Target, a sporulation protein from Butyrivibrio (possibly a single domain of it): MKEFSPIITIHGNKELYIENFKKIYELRNELVKIMTDESIVNIKGNNLYVEYMNDSDIKIIGNLSEVKLSEV

Starting binder, a 78-residue minibinder: MYTLEIKPNDADEPVTLRVEVDDDGELVLVDDDGNPLAGFVEIASDDDGRLLVMVVDPDGEITDYTARTATFRLTAEN

Computed backbone of the complex, before any changes:
């Protein structure tokens, strides 16, 4: 498996896209946690859901209220 | 270390910042060598529910970018 740096893109209040994620730790309407090789991406909001996902990329859609990174 | 790009919709070029994640999950501004500076970035919604990226530079100046009028990218560096 290739090791690539995670890329987190935020577009509008509503879209968060992560390239090169590893694992979904939490997927709730108000809280999404995505593991990458570098950090855990902590996403708070409401009506959050996965719009698109493949082997390495995930797109979260909803009303975003906070994005923080924490140590793996 | 991360590269943060902020591209306002009406700007020709993005603003590029270097940041590191501290123990509290805050994005601390760093120089090209990764040394912490006295600035930081916060990504959170305001009272109106608008997602903001607030940049406080080392001189203490504050610039707010709204997610409705800008695109933000965080790219992890090695």

The site centred on two strand segments of the target, I7 to H11 and L64 to S70, with loop residues S5, P6, G12, N13, E38, S39 and E71 around them. All structures and binding effects were computed, not measured. Each trial edited the binder in the working design, the best so far, and was compared with it. The starting binder had no reliable pose on the target.

## Trial 1

The A44M/V56R variant was predicted to bind less strongly than the working design. The edits put a longer hydrophobic side chain in strand 4 and a positive charge in strand 5. Neither design docked convincingly, so contacts offered no explanation.

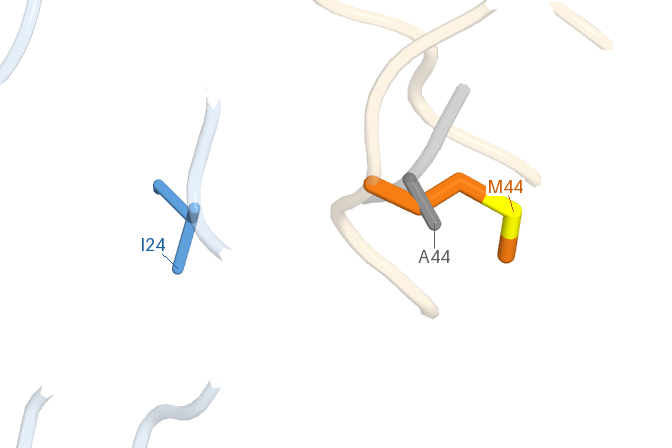
A44M near target I24, with the old binder laid onto the new pose; old side chains are gray, new ones orange and target residues blue. Only one of the repeated predictions is pictured each time, with dashes for its possible hydrogen bonds; only those that persist from model to model count as bonds in the text.

## Trial 2

Y2E/L51Y made predicted binding worse. An acid replaced an aromatic ring in strand 1, and a ring replaced a leucine in strand 5. The binding mode remained uncertain.

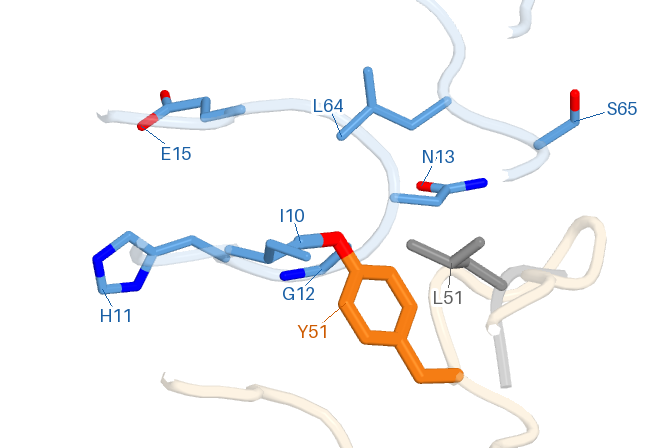
L51Y with target I10 to N13, E15, L64 and S65.

## Trial 3

Set against the working design, E77A was a weaker binder in the model. It removed a negative charge near the binder's C-terminus, but there was no dependable pose to interpret.

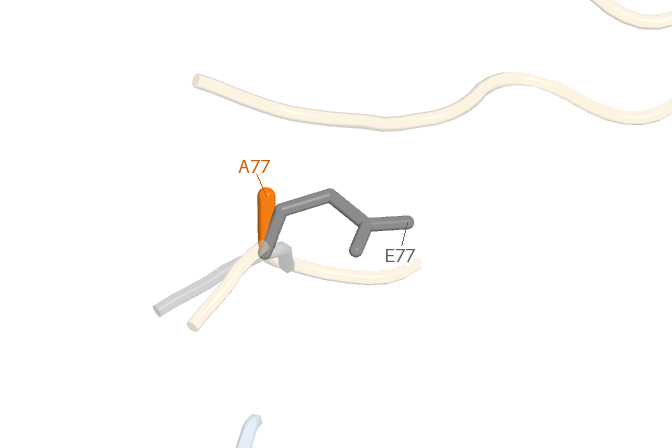
E77A, with no target residue close enough to be drawn.

## Trial 4

In silico, Y2L/N78Q lowered affinity. Position 2 lost its ring and hydroxyl, and the terminal amide side chain grew by one carbon. Again no contacts could be trusted.

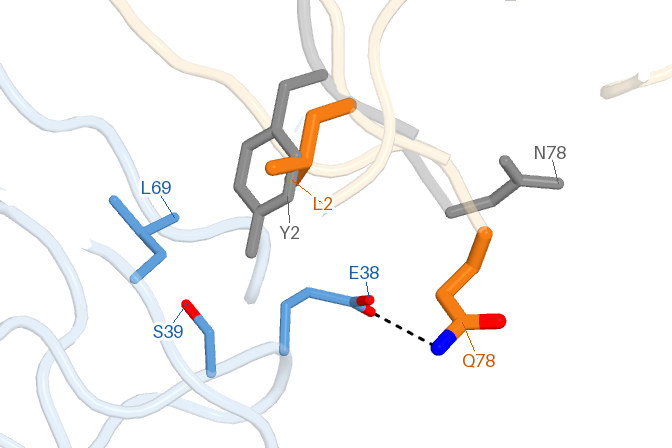
Y2L/N78Q with target E38, S39 and L69.

## Trial 5

I43H/F72D was expected to make the binder a looser partner. Hydrophobic residues in strands 4 and 7 became polar or charged, which can destabilise a sheet, though the unsettled pose left the cause unknown.

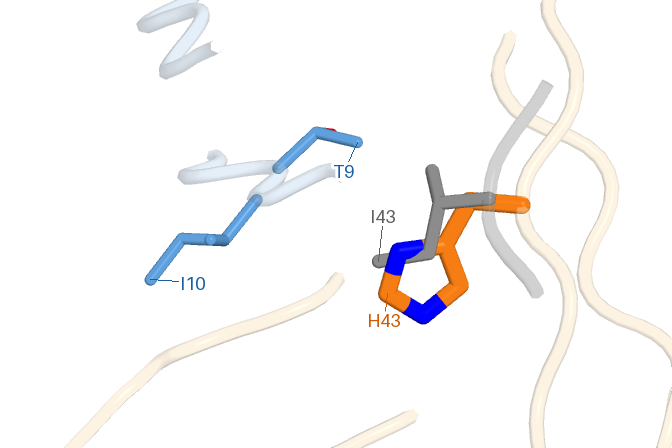
I43H with target T9 and I10, the old binder laid onto the new pose.

## Trial 6

For Y2S/T71V, predicted affinity went down. Position 2 shrank, and position 71 in strand 7 exchanged a hydroxyl for a methyl group. No clear docking emerged.

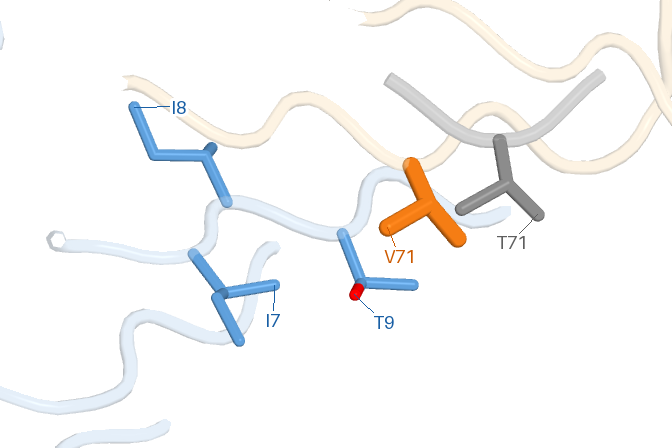
T71V with target I7, I8 and T9, the old binder laid onto the new pose.

## Trial 7

Assessed alone, A44M was predicted to bind less strongly than the working design. The methionine was thus unfavourable even without V56R, for reasons the uncertain pose did not reveal.

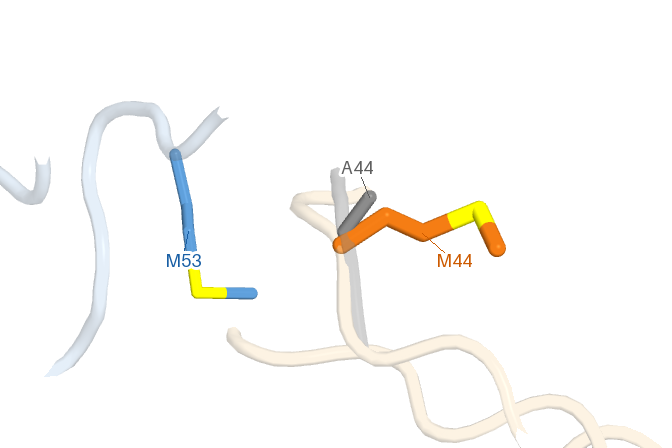
A44M near target M53, the old binder laid onto the new pose.

## Trial 8

L51V/R73V made computed binding worse. Valine generally suits strands, but placing it in strands 5 and 7 produced no credible complex. The starting sequence remained the working design.

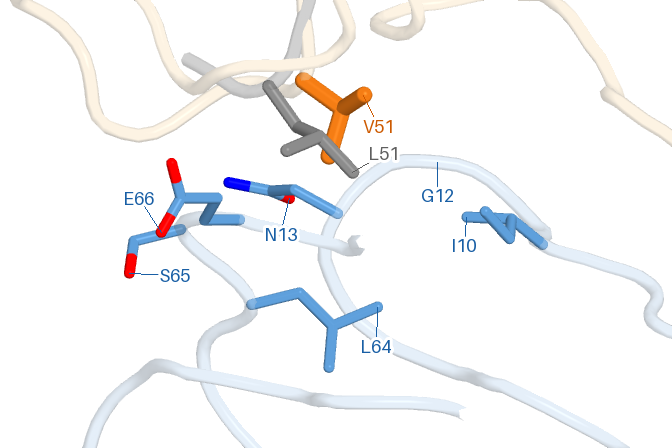
L51V with target I10, G12, N13 and L64 to E66.

## Trial 9

The V53A variant was a far stronger binder in the prediction and became the working design. A defined pose appeared, with binder strand 7 running along target P6 to I10 and binder I43 pairing with target V67. A53 itself, in strand 5, made no stable contact with the target. The effect was therefore probably indirect: a smaller side chain may have let the binder's strands settle into a shape that fitted the site.

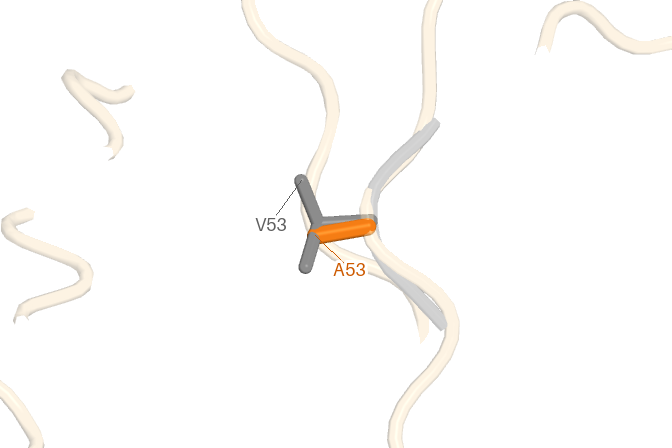
V53A, with no target residue near enough to be shown.

## Trial 10

On this new background, A44M lowered modelled affinity sharply. Methionine rested against target E66, as alanine had, but neighbouring binder I43 lost its packing with target I10 and V67. Binder A70 gained a backbone hydrogen bond to target G12, and binder E42 no longer sat close to the like charge of target E66. The lost hydrophobic packing plausibly outweighed both changes.

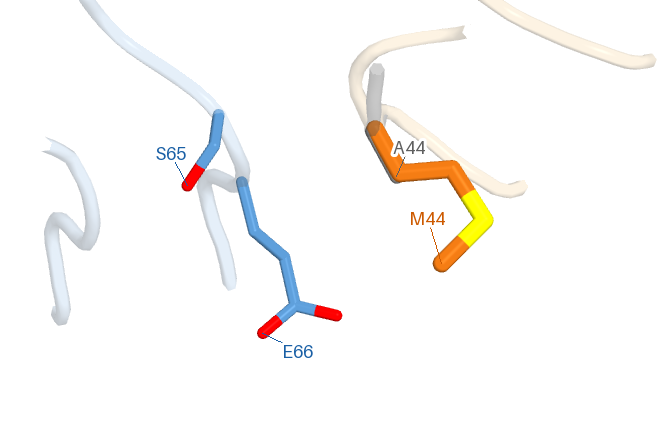
A44M with target S65 and E66.

## Trial 11

T71F/R73A was expected to give a much looser partner. In strand 7, T71 had hydrogen-bonded to target H11, and R73 had lain against target I7. Phenylalanine cannot make that bond and alanine has little reach, and the variant had no reliable pose. Either edit, or both, could have been responsible.

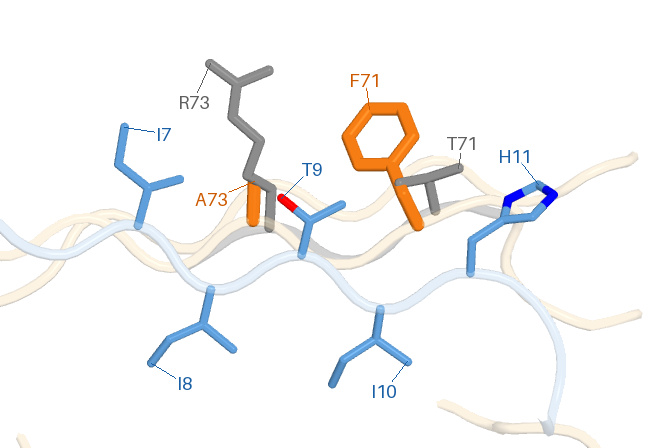
T71F/R73A with target I7 to H11, the variant laid onto the earlier design's pose.

## Trial 12

For I43Y/A70V, predicted affinity fell steeply, and the docking became uncertain. I43 had packed against target I10 and V67 while bonding to the V67 backbone, whereas A70 had only grazed target I10, H11 and G12. Both edits added bulk, so crowding was a possible cause, but their effects could not be separated.

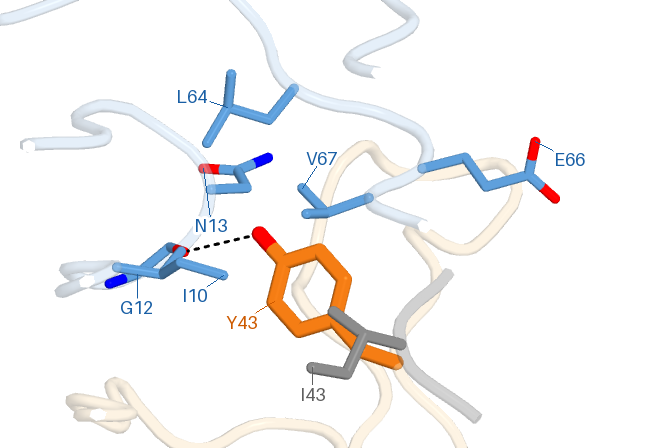
I43Y with target I10, G12, N13, L64, E66 and V67.

## Trial 13

The A76Q variant was predicted to bind far less strongly than the working design. At the end of strand 7, A76 had hydrogen-bonded through its backbone to target S5 and P6 and nestled against P6 and E38. With glutamine the defined pose vanished, suggesting that this close backbone approach needed a small side chain.

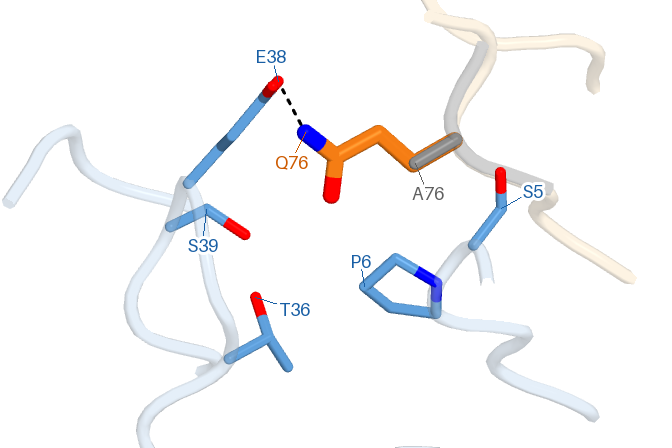
A76Q with target S5, P6, T36, E38 and S39.

## Trial 14

A70L made predicted binding much worse and left no trustworthy pose. Since alanine had only brushed target I10 to G12, lost contacts explained little. Leucine may have crowded the interface or the binder's own fold, a reading also consistent with the valine variant of trial 12.

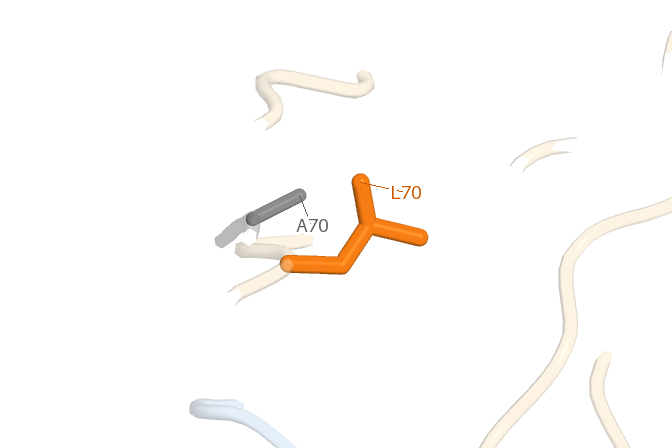
A70L, with no target residue within drawing range.

## Trial 15

Y2W/V21A was a roughly equivalent binder in the model and was not kept. Y2 had hydrogen-bonded to target S39 and packed against L69. Tryptophan retained both contacts and also reached target P6, I8 and E38. Position 21, in strand 2, still touched target L69 as alanine, and binder M1 gained a backbone hydrogen bond to target E38. However, binder I43 lost contact with target I10, and the binder L51 backbone lost its bond to target N13. Gains and losses may have cancelled.

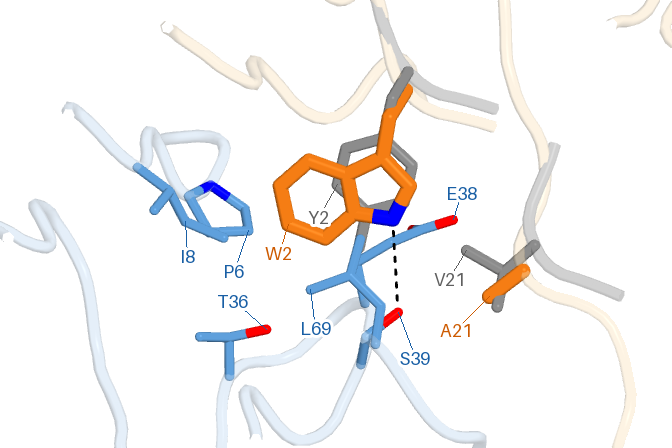
Y2W/V21A with target P6, I8, T36, E38, S39 and L69.

## Trial 16

In silico, E26Y/T71L lowered affinity greatly, and the pose was no longer dependable. The edits removed the salt bridge from E26, in strand 3, to target K68 and the hydrogen bond from T71 to target H11. As in trial 11, a large hydrophobic replacement for T71 accompanied a large drop, though neither trial isolated it.

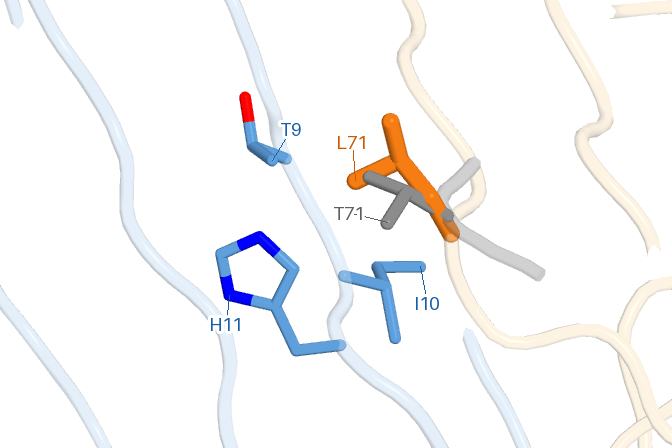
T71L with target T9, I10 and H11.

## Trial 17

A44K/T66D was expected to give a tighter partner, and both edits entered the working design. K44 packed against target E66, as alanine had, while binder position 66, in strand 6, made no lasting target contact before or after. Binder R68 gained packing on target N13, and the backbones of binder G49 and L51 lost their hydrogen bonds to it. The close approach of binder E42 to target E66, two negative charges, disappeared.

Lysine may have suited this acidic spot better than the similarly long but neutral methionine, although no salt bridge was seen. Relief of the E42 repulsion was not a full explanation, since A44M had relieved it too. Neither edit could be credited alone.

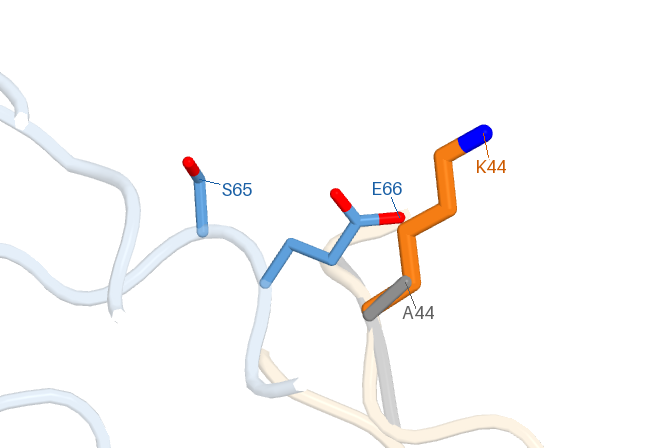
A44K with target S65 and E66.

## Trial 18

For E26K, predicted affinity stayed about level, and the edit was not kept. The salt bridge to target K68 disappeared and lysine found no steady partner, while the backbone of binder D24 gained a hydrogen bond to K68. The bridge thus appeared dispensable or replaceable, which pointed tentatively to T71L as the costlier edit in trial 16.

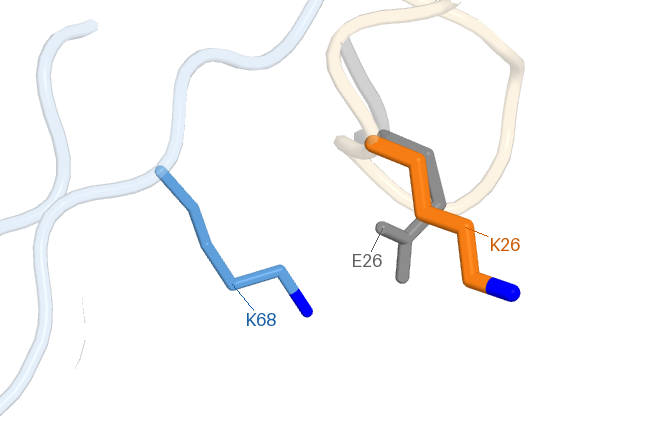
E26K with target K68.

## The final design and the target's preferences

The best design came from trial 17 and carried A44K, V53A and T66D. It had a confidently modelled interface and was predicted to bind far better than the start.

Final sequence: MYTLEIKPNDADEPVTLRVEVDDDGELVLVDDDGNPLAGFVEIKSDDDGRLLAMVVDPDGEITDYDARTATFRLTAEN

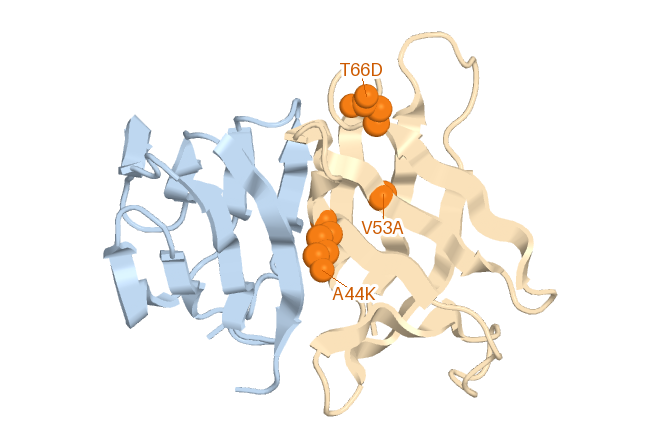
The final complex, with the target pale blue, the binder pale orange and side chains differing from the start as orange spheres.

The predictions favoured a binder that paired backbone to backbone with both target strands. Along one, binder A76, L74, F72 and A67 bonded to target P6, I8, I10 and G12, respectively. Along the other, binder I43 and S45 bonded to target V67 and S65.

Hydrophobic side chains reinforced this pairing: binder L74 on target I8, F72 on I10, I43 on I10 and V67, and L51 on L64. Binder Y2, V21 and L27 gathered around target L69, and tryptophan at position 2 was tolerated together with V21A. Among the polar residues, binder T71 hydrogen-bonded to target H11 and N78 to E38, while R73 covered target I7.

The models preferred alanine at binder positions 53, 70 and 76, and lysine at 44, facing target E66, when combined with D66. The charge at position 26 mattered little. They argued against methionine at 44, bulk at 70 or 76 and, less certainly because those edits came in pairs, a ring at 43 or a large hydrophobic residue at 71.